Q: How does a small helical protein hold on to a surface where greasy side chains lie among charges of both signs? The surface belongs to 6-carboxy-5,6,7,8-tetrahydropterin synthase from Eubacteriales, and the binder has 67 residues.

The target sequence: MIDYYKCQYHFNASHSFDGNKEQAHSHTFTMILYIRNYSGRDMDFKRLDRMIEIFLGRYEGMYLNELPCFAGNASIEAIGDYFYEQLKIKLSELNAELMQLDIGDTPLGVYQVCDRILLPTVNEKRSRENLEAILFYKKQMPDQKK

The starting binder: RSYVERLIGMLSPEHQRLARKLRAGELTDDELDEIAAYVRRLFDDGSEDAVEIRNMLMAMLVELYLN

Co-folded model of the target and the binder:
């Protein structure tokens, strides 16, 4: 079992799909960080939250398309990829690993980015149960040779 | 080369064959039993590489057989 912390943050910004500022949509973005602590001590969440707050403060209230880091593309995927790479670096300075970043600009759409798929959609117990269910249904309705 | 192909490339030749057939939806019933046995061993292993490979294989299995 892999131990990690799940930390949720919010910021407000606008972006447009096509780069047309008059078509920009304002959102409360929800960002979730999945973090492994390698410091050898309990996670200092106050220091973490402060660092994330300072990081996000650069984007708070901004029209993201006009920022140099998003020149030409401020899609949720581009934002997520950029934030993931930047926050990997910042978390490593705290002796922590960013395992995965989730980011959404609507309640229904979430973009996920990670280097390794170490966090399954379901927990290990449920994943084992899914495997056994697959084999059980095969036994109940086998594909018979004719 | 893609992330999935890098992971498949880490497997033994036989498990690479099974993983590619799974990805294509072409497993026979016997081959499903074989890859399920491998996935059970990956659950028991618990190393990060085993977890990563297991998660990839389970995502494909769930998509094809439970979806």
């Amino acid at each position: 079992m892999i131990d990690y912390y799940k930390c949720q943050y919010h910021f407000n910004a606008s972006h447009s799909f096509d780069g047309n500022k008059e078509q920009a949509h304002s959102h409360t973005f929800t960002m979730i960080l999945y973090i492994r602590n390698y410091s050898g001590r309990d996670m200092d969440f106050k220091r973490l939250d402060r660092m994330i707050e300072i990081f996000l403060g650069r984007y708070e209230g901004m029209y993201l398309n006009e920022l140099p880091c998003f020149a030409g593309n401020a899609s949720i995927e581009a934002i997520g990829d950029y934030f993931y790479e930047q926050l990997k670096i910042k978390l490593s300075e705290l002796n922590a690993e960013l395992m995965q970043l989730d980011i959404g600009d609507t309640p229904l759409g979430v973009y996920q980015v990670c280097d390794r798929i170490l966090l399954p959609t379901v927990n290990e117990k449920r994943s084992r149960e899914n495997l056994e269910a697959i084999l059980f249904y095969k036994k109940q309705m086998p594909d018979q040779k004719k | 080369r893609s992330y999935v192909e890098r992971l498949i490339g880490m497997l033994s030749p036989e498990h690479q064959r099974l993983a590619r057939k799974l990805r294509a939806g072409e497993l026979t019933d016997d081959e499903l039993d074989e890859i399920a046995a491998y996935v059970r061993r990956l659950f028991d292993d618990g190393s990060e590489d085993a977890v990563e490979i297991r998660n990839m294989l389970m995502a494909m299995l769930v998509e094809l057989y439970l979806n």

A: It has to cover the nonpolar patches while leaving the charges water or a partner. At the start, binder helices 3 and 4 lie against the target's L131, I134 and L135, with salt bridges around them to target residues including R116, E124, R128, E132 and K138. All structures and effects here come from computation and interface scoring, with nothing measured by experiment.

Q: What does V4→S/R54→Y do to the starting binder?

A: It ranks far lower. Binder V4, in helix 1, has no lasting target contact, while R54, in helix 4, pairs with the target's E124. Tyrosine cannot supply that charge, but the variant has no reliable pose, and the pair alone cannot apportion blame.

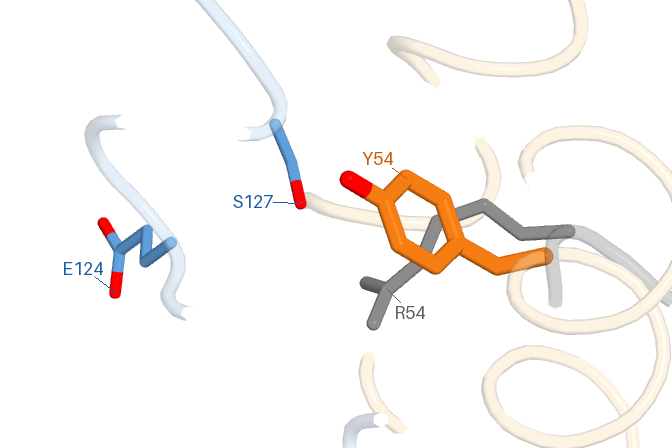
R54→Y near target E124 and S127, with the old side chain gray, the new one orange and target residues blue. Here and below, any dashes link polar atoms that lie close in one sampled model; some don't hold up in repeat predictions, and the text doesn't count them.

Q: And E63→R, in helix 4?

A: The ranking is essentially unchanged. Neither glutamate nor arginine keeps a steady contact with the target, so the starting design remains the incumbent, the best so far.

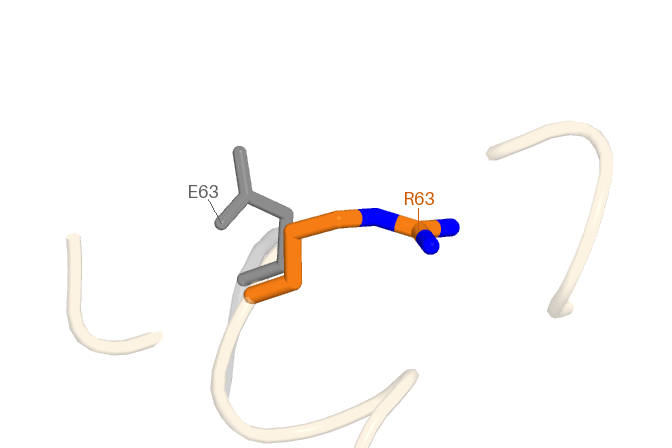
E63→R, with no target residue near enough to draw.

Q: What about R54→Y alone?

A: The modelled interaction gets weaker. The salt bridge to target E124 goes, and tyrosine finds no lasting partner. Binder F43 also loses its contact with E124 and its backbone hydrogen bond to target R128, suggesting that the charge pair steadies its surroundings.

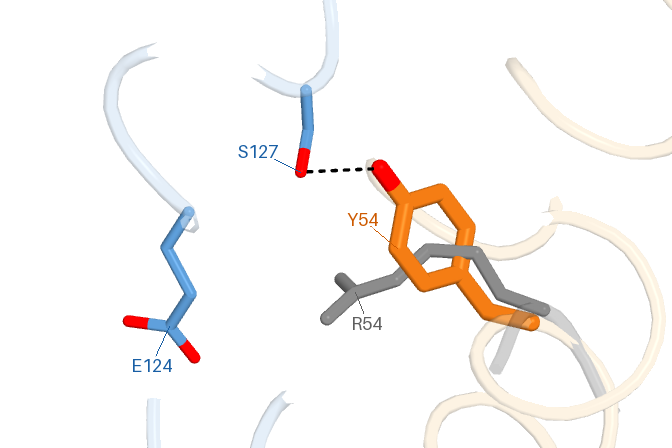
R54→Y beside target E124 and S127.

Q: How does E52→M fare, also in helix 4?

A: It ranks worse. Binder E52 rests against the target's R116 and forms a salt bridge with it. Methionine offers length without charge, a plausible reason for the drop, though its pose is too uncertain to read.

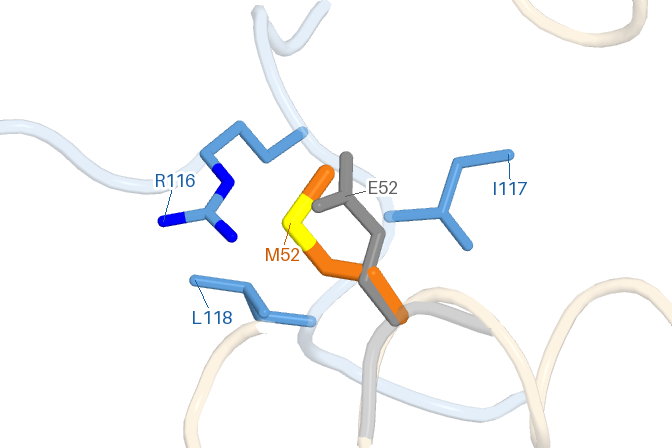
E52→M overlaid on the earlier pose, near target R116, I117 and L118.

Q: And proline there, E52→P?

A: That is predicted to impair binding severely, and no dependable pose emerges. Besides giving up the salt bridge to target R116, proline lacks the backbone NH a helix needs, so it may distort helix 4.

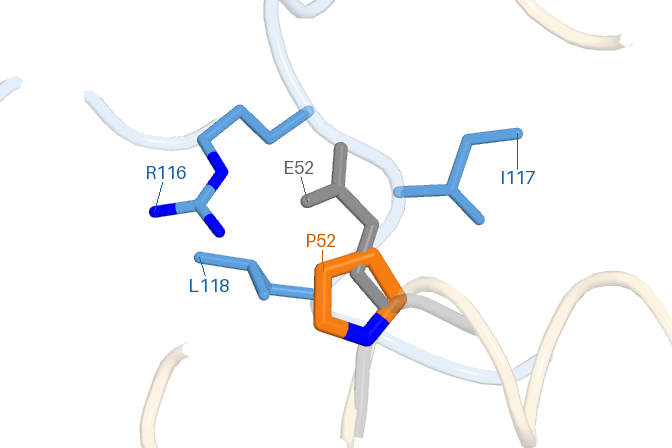
E52→P overlaid on the earlier pose, near target R116, I117 and L118.

Q: What happens with E52→R/E63→R?

A: The modelled interaction gets much stronger, and this variant becomes the incumbent. The binder shifts its pose. Its R52 trades the salt bridge with target R116 for a hydrogen bond to that residue's backbone, and lies against L118. Binder R63, at a previously idle position, meets the target's F17 and pairs with E77. Binder Y3 leaves target I117 for V113 and D81.

Since E63→R alone makes no difference, the change at 52 seems necessary, perhaps allowing the pose in which R63 finds partners. E52→R is never tested alone, so the gain belongs to the pair.

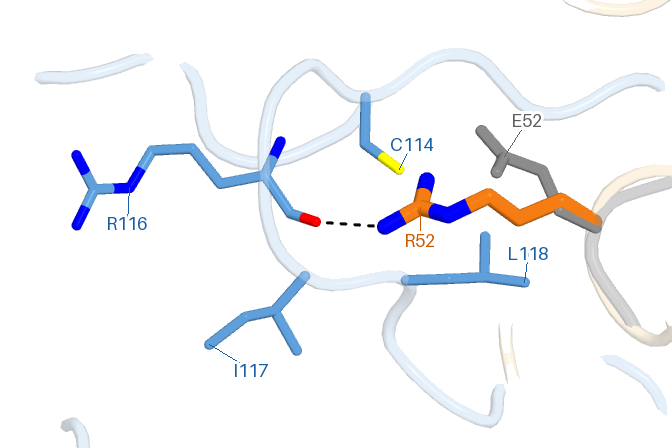
E52→R with the earlier binder overlaid on the variant's pose, near target C114, R116, I117 and L118.

Q: From there, what does R52→V/N55→S do?

A: It is far inferior by the score. In the incumbent, R52 reaches the target's R116 backbone and N55 hydrogen-bonds to target Q112. The shorter replacements probably cannot span those gaps, but there is no trustworthy pose, and their effects cannot be separated.

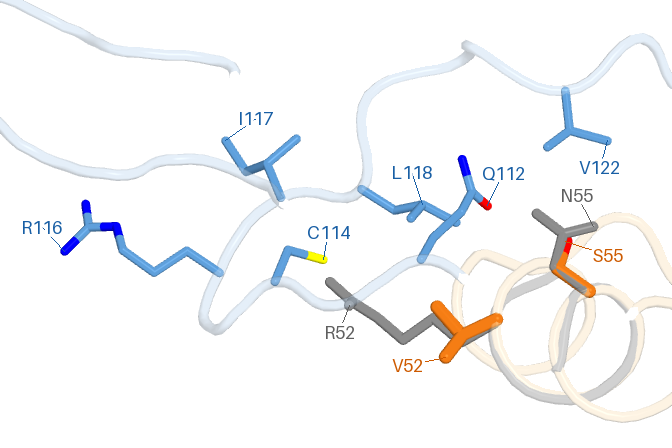
R52→V/N55→S overlaid on the earlier pose, near target Q112, R116, L118 and V122.

Q: What about R40→N, in helix 3?

A: It ranks about level, and the incumbent stays. The salt bridge with target E132 disappears, and asparagine only grazes the target's R128 and L131. That bridge seems dispensable, although a new contact between binder A36 and L131 may compensate.

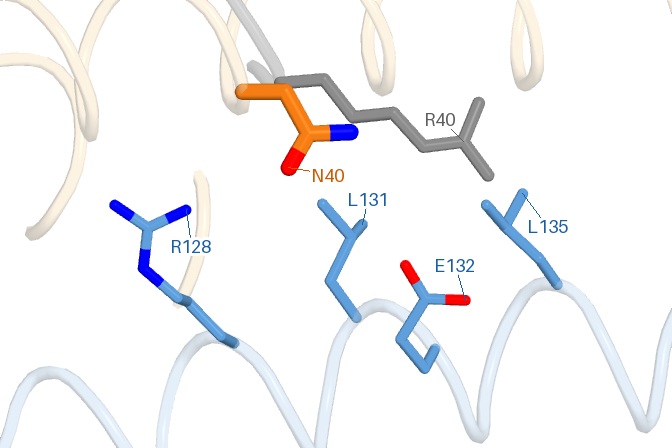
R40→N among target R128, L131, E132 and L135.

Q: How does V62→E turn out?

A: The modelled interaction gets much weaker, with no credible pose. Binder V62, late in helix 4, nestles against the target's L108, G109 and N130. A carboxylate there would probably shed water without gaining a countercharge.

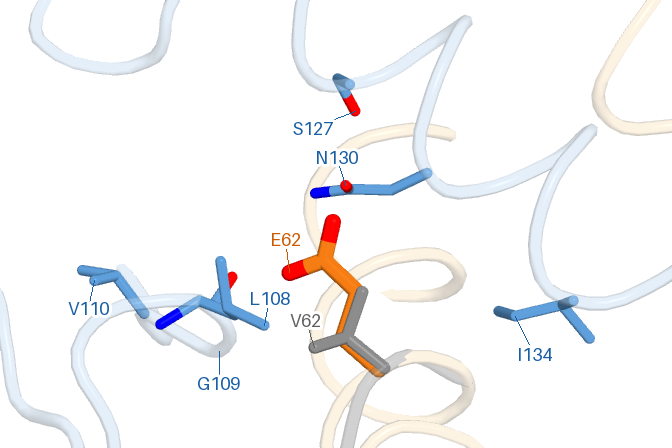
V62→E overlaid on the earlier pose, near target L108, G109 and N130.

Q: And M58→L, one helical turn back?

A: It ranks lower. Methionine touches the target's N130 and L131; leucine keeps L131 but exchanges N130 for S127, and binder F43 loses its backbone hydrogen bond to target R128. The flexible, unbranched chain may simply fit this space better.

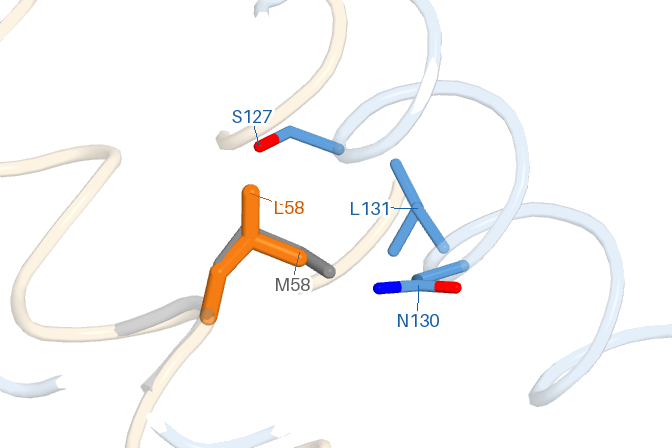
M58→L beside target S127, N130 and L131.

Q: What comes of A36→F, in helix 3?

A: It is predicted to impair binding greatly. Alanine touches the target's L135, whereas phenylalanine also reaches L131, I134 and K138. Yet binder L32 loses target I134, and the contacts of R52 rearrange. The ring may be wedging apart helices that already sit close.

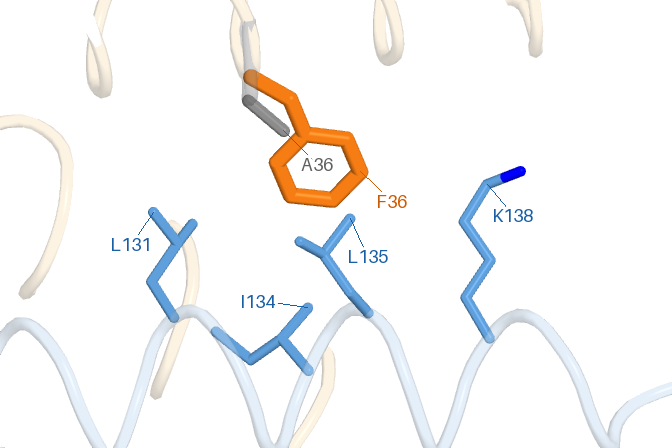
A36→F against target L131, I134, L135 and K138.

Q: And A36→D?

A: It ranks far worse. Aspartate still touches target L135, which puts a charge against a leucine, and binder L32 again loses target I134. Together, the two variants suggest that this position needs to be both small and nonpolar.

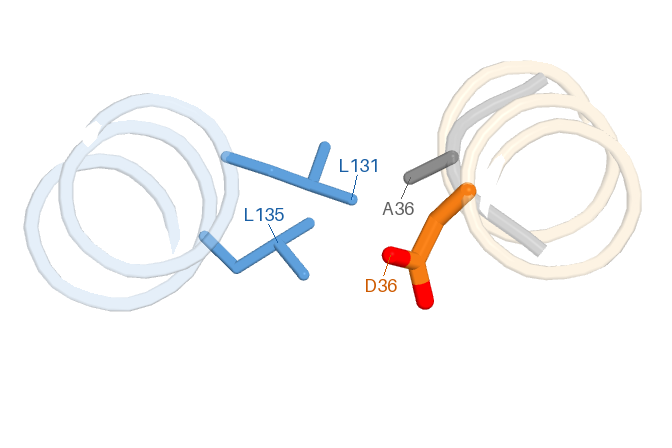
A36→D beside target L131 and L135.

Q: What does Y3→Q do in helix 1?

A: By the score it is much inferior. Tyrosine leans on target V113 while its backbone bonds to D81. Glutamine keeps V113 and bonds to the target's C114 backbone, but binder S2 and V4 lose their D81 contacts, and binder R6 its salt bridge to target D115. The ring probably helps seat this whole end of the binder.

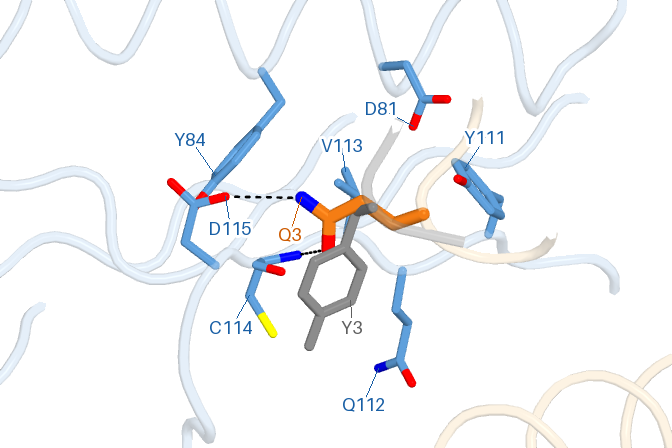
Y3→Q near target D81, V113, C114 and D115.

Q: What about V4→S by itself?

A: It is predicted to improve binding, and joins both arginines in the incumbent. In the shifted pose, valine lies against the target's acidic E77 and D81, with a backbone hydrogen bond to D81. Serine keeps that bond and adds one from its hydroxyl, a natural partner for a carboxylate. Binder S2 also bonds to D81, and M56 meets target Y111, although R23 loses its salt bridge with E77. The earlier variant containing V4→S also carried R54→Y and started from a pose where position 4 had no steady contact.

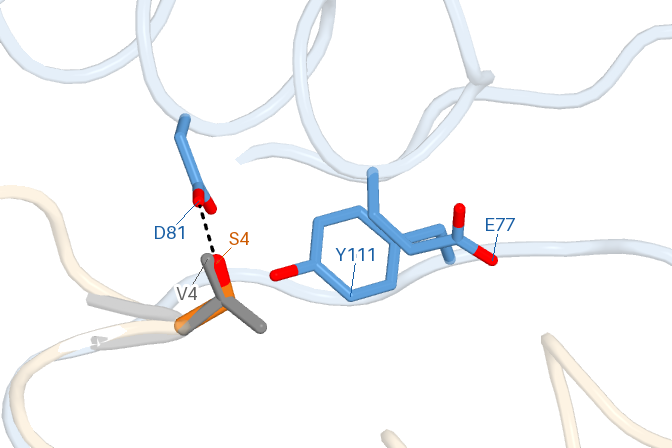
V4→S near target E77, D81 and Y111.

Q: How does A59→L fare, in helix 4?

A: It ranks much lower. Alanine sits against the target's Y111, and leucine additionally touches I76, G109 and V110. The contacts alone do not explain the drop; crowding is a reasonable guess.

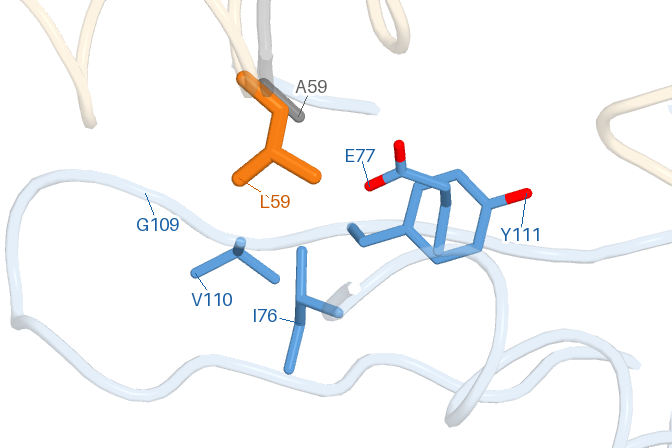
A59→L among target I76, G109, V110 and Y111.

Q: And F43→L, in helix 3?

A: The modelled interaction gets weaker. Phenylalanine spans the target's E124, S127 and R128, and its backbone bonds to R128. Leucine loses S127 and that bond, while binder R54 loses its bridge to E124. The broad ring appears to support the polar contacts around it.

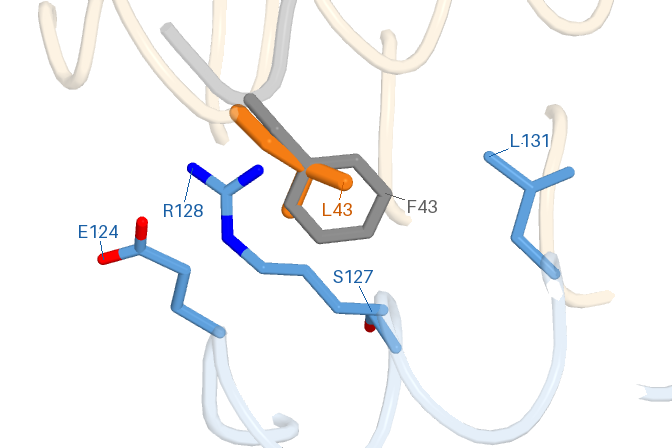
F43→L beside target E124, S127 and R128.

Q: What happens with S4→E?

A: It is predicted to impair binding sharply, and the pose becomes unreliable. Serine's hydroxyl donates a hydrogen bond to target D81, whereas glutamate would bring a larger, like-charged group that probably repels it.

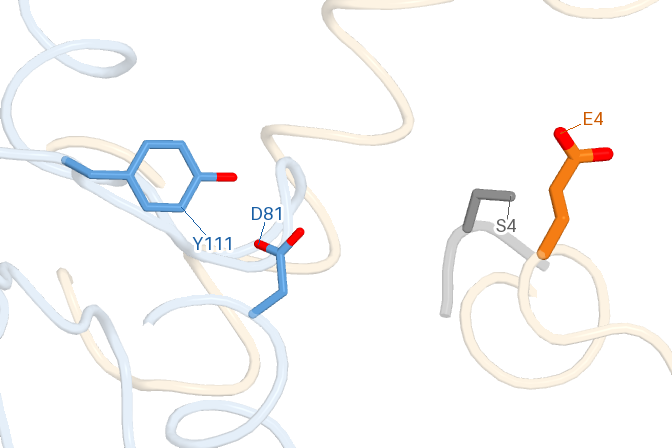
S4→E overlaid on the earlier pose, near target D81 and Y111.

Q: And R23→Q/M60→H?

A: The pair ranks far worse. Position 23, in binder helix 2, only brushes the target either way. Histidine at 60 keeps methionine's contact with target E77 and adds a hydrogen bond, but binder R63 gives up E77 for the target's D105. Competition for E77 may be the cost, though neither change is tested alone.

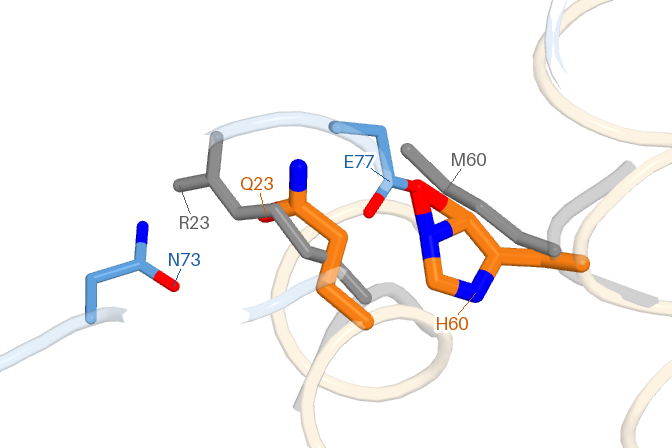
R23→Q/M60→H near target N73 and E77.

Q: Which design ranks highest overall?

A: The one carrying V4→S/E52→R/E63→R, which ranks far above the start and has a confidently predicted interface.

Its sequence: RSYSERLIGMLSPEHQRLARKLRAGELTDDELDEIAAYVRRLFDDGSEDAVRIRNMLMAMLVRLYLN

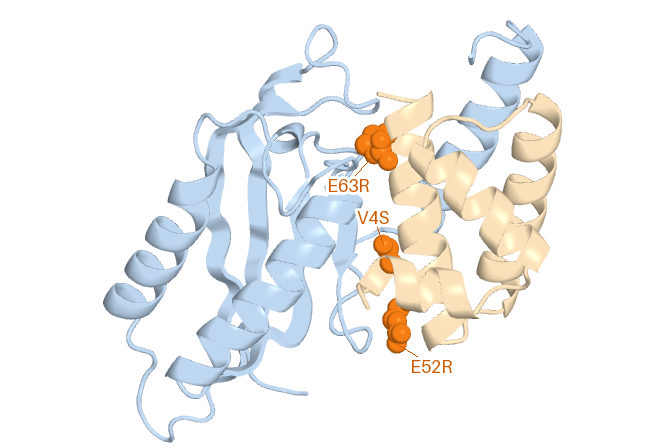
The final complex, with the target pale blue, the binder pale orange and side chains that differ from the start as orange spheres.

Q: So what does this target want from a binder?

A: The predictions favor a closely fitted nonpolar center: small alanines at binder 36 and 59 against target L135 and Y111, flexible methionine at 58 against N130 and L131, and valine at 62 by L108 and G109. They also favor aromatic rings at binder 3, on target V113 and C114, and at 43, across E124, S127 and R128.

Around these, the preference is for polar groups with matching partners. Serine at binder 4 bonds to target D81, and arginine at 54 pairs with E124. Arginines at 52 and 63 are favored together, the former reaching the target's backbone at D115 in the final model and the latter pairing with E77. The salt bridge from binder 40 looks optional.

The predictions argue against bulk at 36 or 59, acids at 4, 36 or 62, proline at 52, shortening 52 and 55 together, and removing either ring. Extra contacts at a changed position are no guarantee of a better rank, especially when established ones nearby are lost.